Side-chain substitutions in a minibinder against a ketosteroid isomerase-related protein

The target was a ketosteroid isomerase-related protein from the Terrabacteria group. The binding site spanned helices, strands and loops, and combined methionines and aromatic residues with several acidic side chains.

Target sequence: MTKNQEFFQKVNEAFASGDVDFLMENLAEDIQWEMVGNQKIQGKESVMEMLEPMRGVTLKDYVTNNIITHGNVAVIEGKMTVPDDGKDKTYAFCDIYKLHKFKNGKIKELTAFLIEVDEA

Starting binder, a three-helix design of 74 residues: MSRESAELLLRNVRAIKAQLEPSDVEYRANAERFIRFVEELGRTGEGNARGVSSYHFEYIGPVIMHLREKRRRQ

Computed backbone of the complex, before any changes:
Amino acid sequence: MTKNQEFFQKVNEAFASGDVDFLMENLAEDIQWEMVGNQKIQGKESVMEMLEPMRGVTLKDYVTNNIITHGNVAVIEGKMTVPDDGKDKTYAFCDIYKLHKFKNGKIKELTAFLIEVDEA
Amino acid sequence: MSRESAELLLRNVRAIKAQLEPSDVEYRANAERFIRFVEELGRTGEGNARGVSSYHFEYIGPVIMHLREKRRRQ
């Protein structure tokens, strides 16, 4: 297992368990976080503010299907289900990461695709 | 989401909403929508960090950017 594969396994675990401190420690200063179809957030301070709300939220109805790494690029994809006004909504997610360098890099780009799916 | 975590997040989001003007109708509606989401999570114990992050980004992200833009122009 490569160092970057191990790193992105930890990134996935941090998102699954709300380990905001791990994520914040590993952001590049000029990080861009885009939710495709919604908006982009630029800069480490802004991204840290967007991460804080998930701190310590328990892992429930979150499934990782694949963690794929190649060089300084990674993809984490899976599914999650949350309650939404009395109904459960299931989303397929595909998060594309780019590190600022190949070794011991920090997350410089995060591009997230989030699509509601019909999962009975 | 634990009741304690939900109460903390609600306190923070309500403080953000309080900075909006009555004329910020859409931003206020976004904040109220996220508040309902968090209240449901706290009541049921459901949810996951990825989901909270996604809903916060969608509903509160625009509010935060709006408020920052107003401060920058002042």

All structures were computed, and the changes in binding estimated from them have not been measured in the laboratory. Each variant was built from the parent sequence, meaning the best design up to that point, and was compared with it.

1. Changing Gly61 to Tyr, in the binder's third helix, lowered predicted affinity. The glycine had only grazed target Gln39 and Met50, whereas the tyrosine rested against target Gln39 and Ile41. Other contacts shifted too: binder Arg50 gained a backbone hydrogen bond with target Phe15, but binder Phe57 left target Trp33, and binder Arg68 lost its hydrogen bond to target Ser46. Making room for the ring may have cost more than its contacts returned. Gly61 was kept.

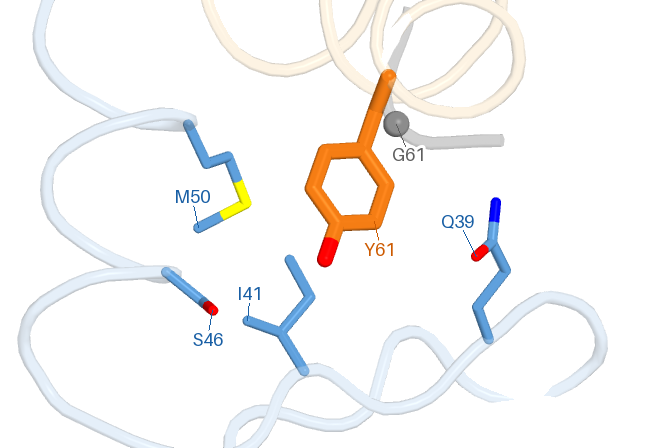
Gly61 to Tyr, with the old residue in gray, the new side chain in orange, and target Gln39, Ile41, Ser46 and Met50 in blue. These views use one predicted model apiece and draw its polar contacts as dashes; the description keeps to bonds found in a majority of the models.

2. Ser54 to Pro, in the same helix, gave a variant with lower predicted affinity. The serine had made only glancing contact with target Met35, Met80 and Leu114, while the proline lay against target Met80, Tyr91 and Leu114. However, the salt bridge from binder Arg36 to target Asp85 disappeared. Proline also lacks the backbone amide hydrogen used to bond within a helix, so strain may have offset the closer packing. The parent sequence stayed as it was.

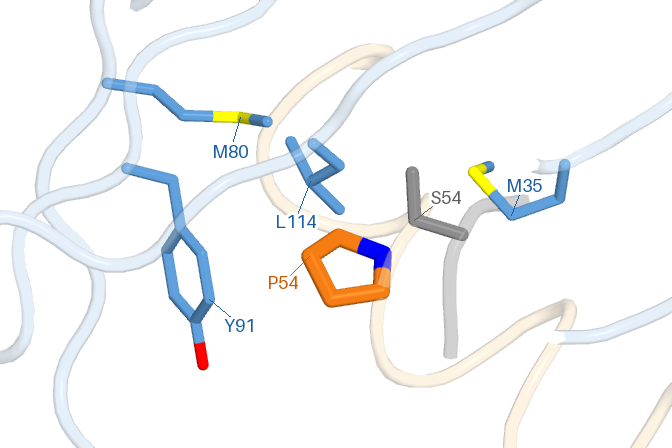
Ser54 to Pro beside target Met35, Met80, Tyr91 and Leu114.

3. Val52 to Leu and Phe57 to Ile were made together in the third helix, and predicted affinity was much lower. In the parent sequence, Val52 touched target Pro53 and Val57, and Phe57 sat among target Trp33, Met35, Gln39 and Ile41. The variant could not be placed reliably on the target, so its contacts were unknown. Both substitutions preserved hydrophobic character, which suggested that shape mattered, although neither could be blamed individually. Both were discarded.

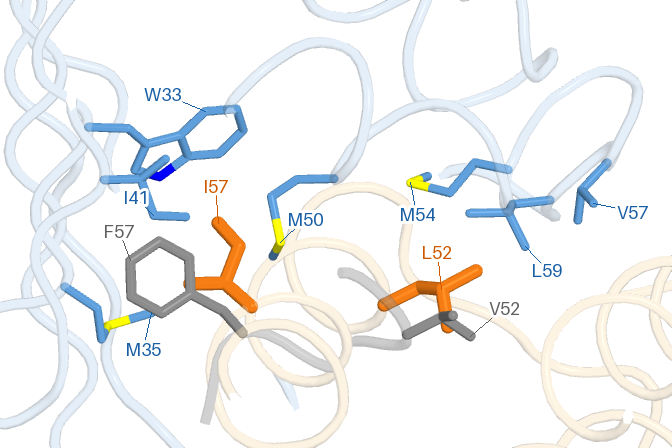
Val52 to Leu and Phe57 to Ile, with target Trp33, Met35, Ile41, Met50, Met54, Val57 and Leu59.

4. With Ala49 to Leu, at the start of the third helix, predicted affinity fell sharply. The alanine had rested against target Met54 and Val57, and no dependable arrangement of the complex emerged with leucine. A plausible reading was that a space suited to a methyl group could not take a larger, branched side chain. Alanine was retained.

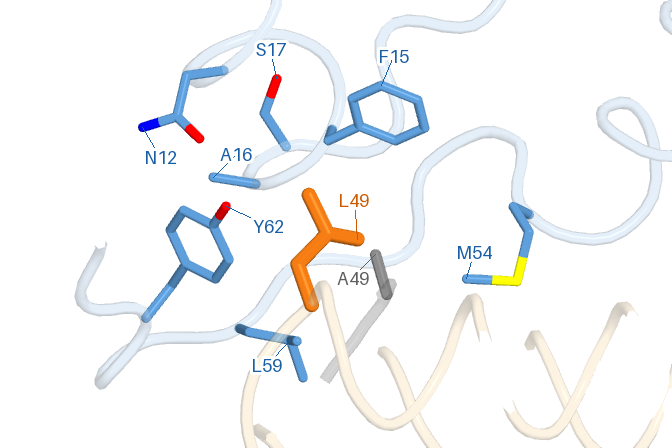
Ala49 to Leu among target residues including Phe15, Ala16, Met54, Leu59 and Tyr62.

5. The single substitution Phe57 to Trp made predicted affinity far lower. The phenyl ring had fitted against target Trp33, Met35, Gln39 and Ile41, a largely nonpolar patch on the strands, but with tryptophan the binder's placement became uncertain. The indole may have been too large. Together with variant 3, this hinted at a preference for phenylalanine's particular shape, though only this variant isolated the position. Phe57 stayed.

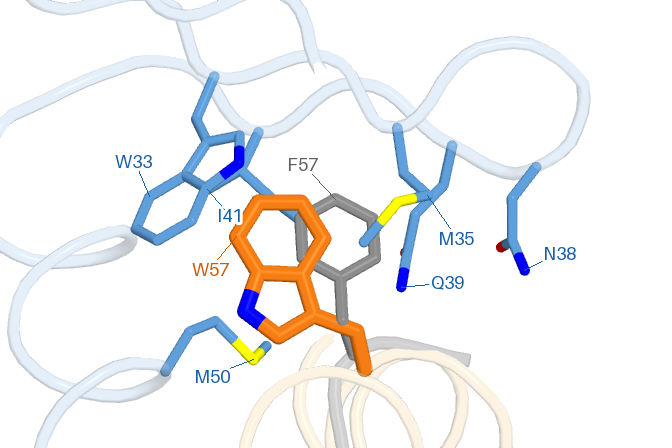
Phe57 to Trp near target Trp33, Met35, Gln39, Ile41 and Met50.

6. Phe37 to Asn in the second helix, combined with His56 to Phe in the third, raised predicted affinity. Phe37 had leaned on target Val82 and Pro83. The asparagine instead formed hydrogen bonds with target Asp84 and the backbone of Pro83 and Asp85, a sensible role for an amide beside an acidic stretch. At binder position 56, contact moved from target Met50 and Pro53 to Pro53 and Met54, nonpolar partners suited to a phenyl ring. The whole binder also shifted, bringing its Ser5 against target Val57 and its Leu8 against target Gly56. The gain could not be assigned to either substitution alone, and both entered the parent sequence.

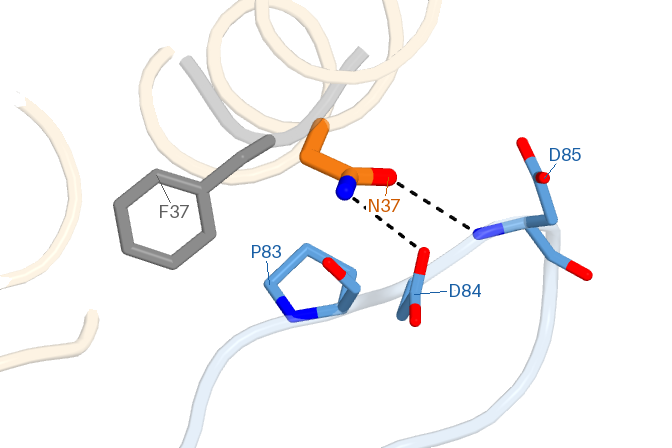
Phe37 to Asn beside target Pro83, Asp84 and Asp85, with the old binder superimposed on the new pose.

7. Changing the newly introduced Phe56 to Val gave higher predicted affinity. The phenylalanine had touched target Pro53 and Met54, while valine touched only Met54. Elsewhere, binder Leu9 reached target Pro53, binder Ala49 reached target Phe15 and binder Arg50 reached target Tyr62, although the losses included the hydrogen bond from binder Asn37 to the backbone of target Pro83. The smaller side chain may have let the third helix settle more favorably. Val56 was carried forward.

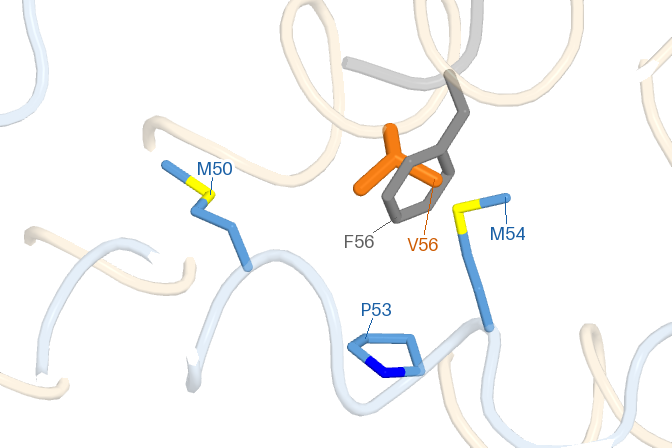
Phe56 to Val with target Met50, Pro53 and Met54.

8. Pro62 to Arg, further along the third helix, led to much lower predicted affinity. The proline had only brushed target Gln39. The arginine formed a hydrogen bond with target Asn38, as did binder Glu58, so the contacts did not explain the drop. Proline may have helped to shape this part of the helix, and it remained in the parent sequence.

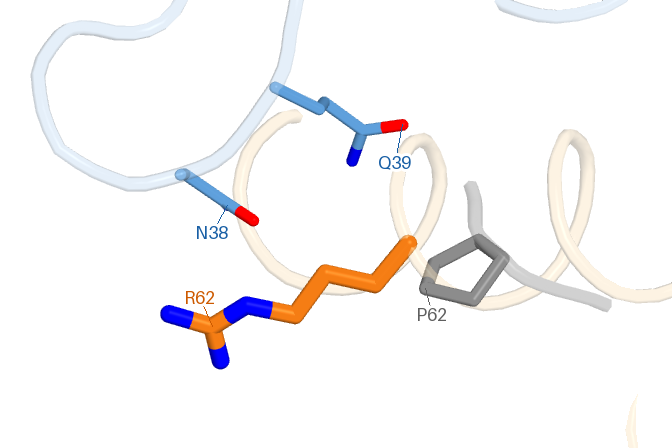
Pro62 to Arg next to target Asn38 and Gln39.

9. When Tyr55 was changed to Phe in the third helix, predicted affinity dropped steeply. The tyrosine had lain against target Val82 and Pro83 and formed a hydrogen bond with the Pro83 backbone. Without the hydroxyl, the ring contacted target Met80, Val82, Tyr91 and Leu114, and the bond was gone. The polar tip may have held the ring in a position that broader hydrophobic contact could not make up for. Tyr55 was kept.

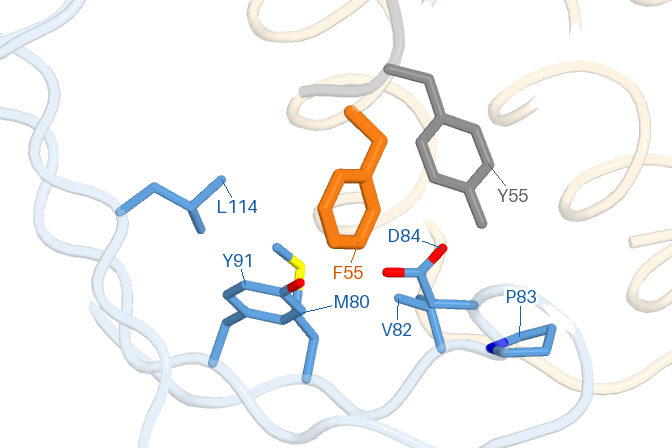
Tyr55 to Phe among target Met80, Val82, Pro83, Asp84, Tyr91 and Leu114.

10. Asn12 to Met, in the binder's first helix, left predicted affinity far lower. The asparagine had touched target Pro53 and formed a hydrogen bond with its backbone, which a methionine side chain cannot donate. The variant had no trustworthy position on the target, so the loss of this anchor was only a possible cause. The substitution was dropped.

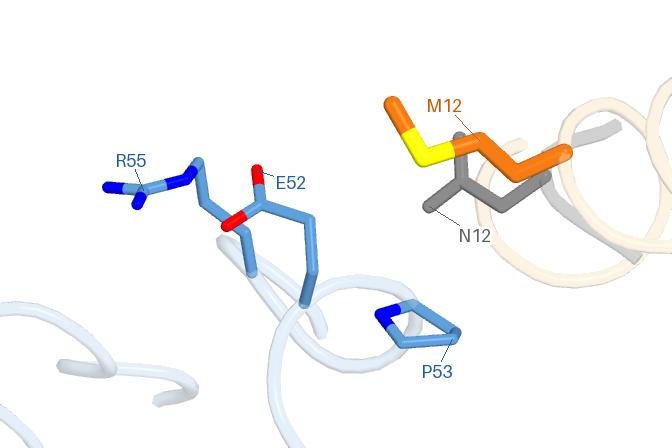
Asn12 to Met near target Glu52, Pro53 and Arg55, with the variant superimposed on the earlier design's pose.

11. The third-helix substitution Tyr59 to Thr greatly lowered predicted affinity. Tyrosine had formed a hydrogen bond with target Asp84, whereas threonine made no consistent contact with the target. Both carry a hydroxyl, but threonine holds it close to the backbone and probably could not span the gap. Tyr59 stayed in place.

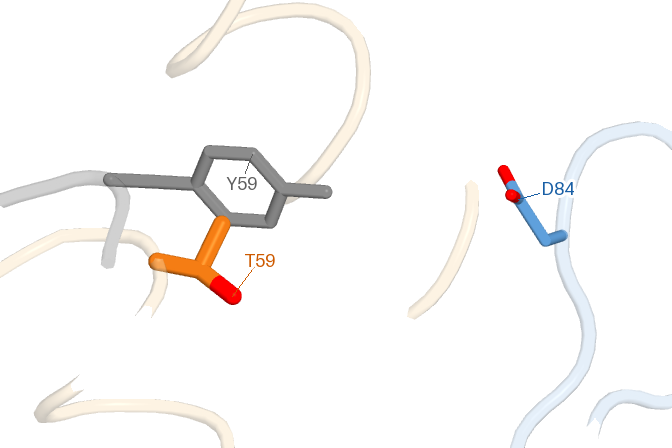
Tyr59 to Thr with target Asp84.

12. For Tyr55 to His, predicted affinity was much lower than that of the parent sequence. Histidine touched target Val82 and Asp84, but lost both the packing and the backbone hydrogen bond that tyrosine made with target Pro83. Since neither a nonpolar ring nor a shorter polar one could stand in, this position appeared to favor tyrosine's combination of length and polarity. Tyrosine was again retained.

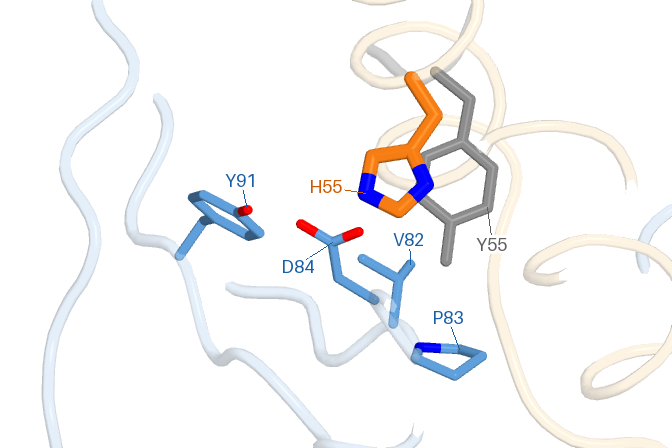
Tyr55 to His beside target Val82, Pro83, Asp84 and Tyr91.

13. Ser53 to Trp, in the third helix, produced higher predicted affinity. The serine had scarcely reached target Phe15 and Met54. Tryptophan nestled against target Phe15, Leu51 and Met54 and formed a hydrogen bond with the Phe15 backbone. Binder Ala49 gave up its own contact with that phenylalanine, while binder Leu9 and Val52 gained contact with target Met54. The indole, which offers a broad nonpolar face and a hydrogen-bond donor, probably filled space that serine had left empty. This variant became the parent sequence.

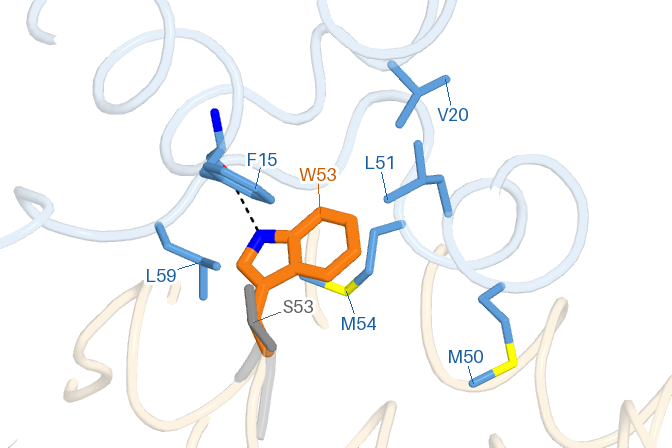
Ser53 to Trp with target Phe15, Val20, Met50, Leu51, Met54 and Leu59.

14. Changing Arg50 to His, early in the third helix, lowered predicted affinity. Arginine had run alongside target Tyr62, Met80 and Phe93 and formed a salt bridge with target Asp95. Histidine kept only the Phe93 contact. Being shorter and mostly uncharged at neutral pH, it probably could replace neither the reach nor the charge. Arg50 was kept.

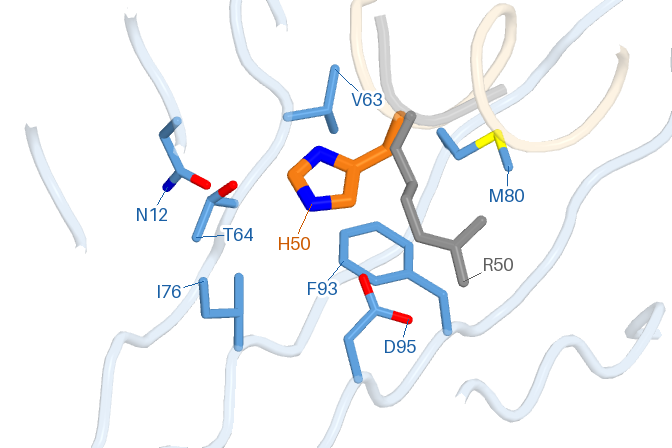
Arg50 to His among target residues including Ile76, Met80, Phe93 and Asp95.

15. Ser5 to Ala, in the first helix, left predicted affinity essentially unchanged. Serine had touched target Val57 and formed a hydrogen bond with the backbone of target Thr58, and alanine only skimmed both. This bond near the binder's N terminus therefore seemed to contribute little, a reminder that modeled hydrogen bonds differ in value. With no clear gain, the parent sequence kept Ser5.

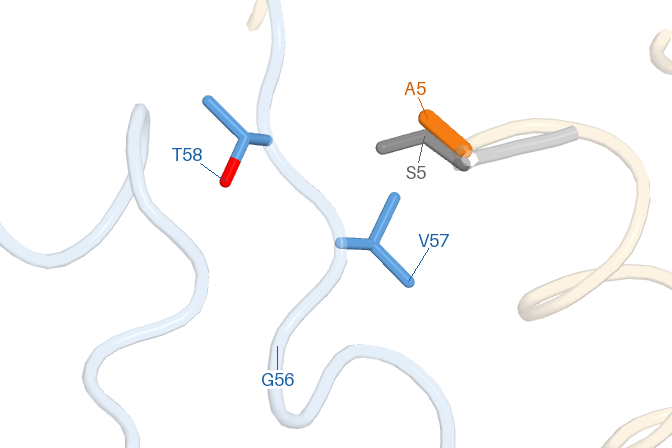
Ser5 to Ala next to target Gly56, Val57 and Thr58.

16. With Arg50 to Ile, predicted affinity was far lower. Isoleucine contacted the target's Asn12, Phe15, Ile76 and Phe93, but gave up target Tyr62 and Met80 and the salt bridge to Asp95. Histidine had lost the same interactions, which suggested that arginine's long chain and charged tip suited this spot better than hydrophobic packing alone. The substitution was not adopted.

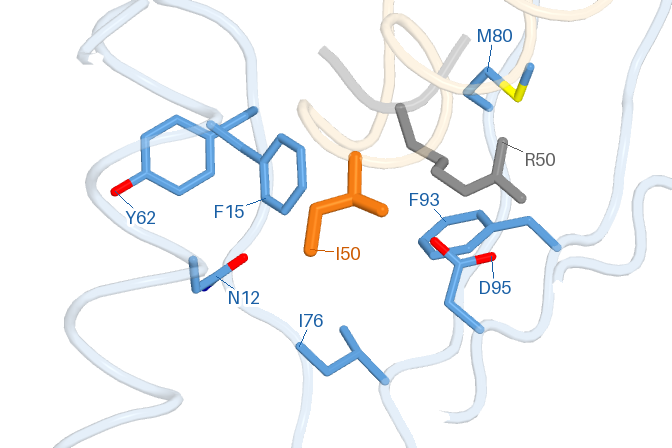
Arg50 to Ile with target Asn12, Phe15, Tyr62, Ile76, Met80, Phe93 and Asp95.

The best design overall was variant 13, with a confidently modeled interface and much higher predicted affinity than the starting binder. It carried Phe37 to Asn, Ser53 to Trp and His56 to Val, the last reached by way of phenylalanine.

Final sequence: MSRESAELLLRNVRAIKAQLEPSDVEYRANAERFIRNVEELGRTGEGNARGVWSYVFEYIGPVIMHLREKRRRQ

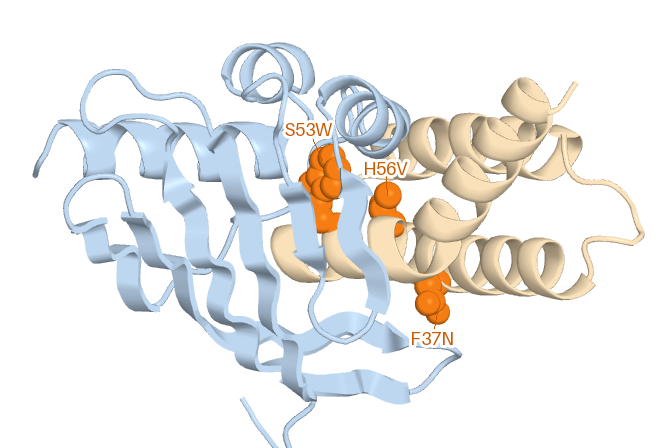
The whole final complex, with the target in pale blue, the binder in pale orange and the side chains that differ from the start as orange spheres.

For this target, the predictions favored a binder whose third helix presented nonpolar side chains of well-matched size. These were a large tryptophan at position 53 against target Phe15, Leu51 and Met54, a compact valine at 56 beside target Met54, a small alanine at 49, and phenylalanine at 57 against target Trp33 and Met35.

They also favored polar groups able to reach the target's acids and backbone. Binder Arg50 paired with target Asp95, binder Asn12 with the backbone of target Pro53, and binder Tyr59 and Asn37 with target Asp84, although Asn37 was never tested alone. Tyrosine was preferred at binder position 55, against target Val82, Pro83 and Asp84. Its hydrogen bond was absent from the final model, so that bond may not have been the whole reason. Binder position 5 tolerated either serine or alanine.

The predictions argued against added bulk at binder positions 49, 57 and 61, shorter side chains at 50, 55 and 59, methionine at 12, proline at 54, and arginine in place of Pro62. Extra contacts at a substituted residue were a poor guide on their own, since several variants gained them and still had lower predicted affinity.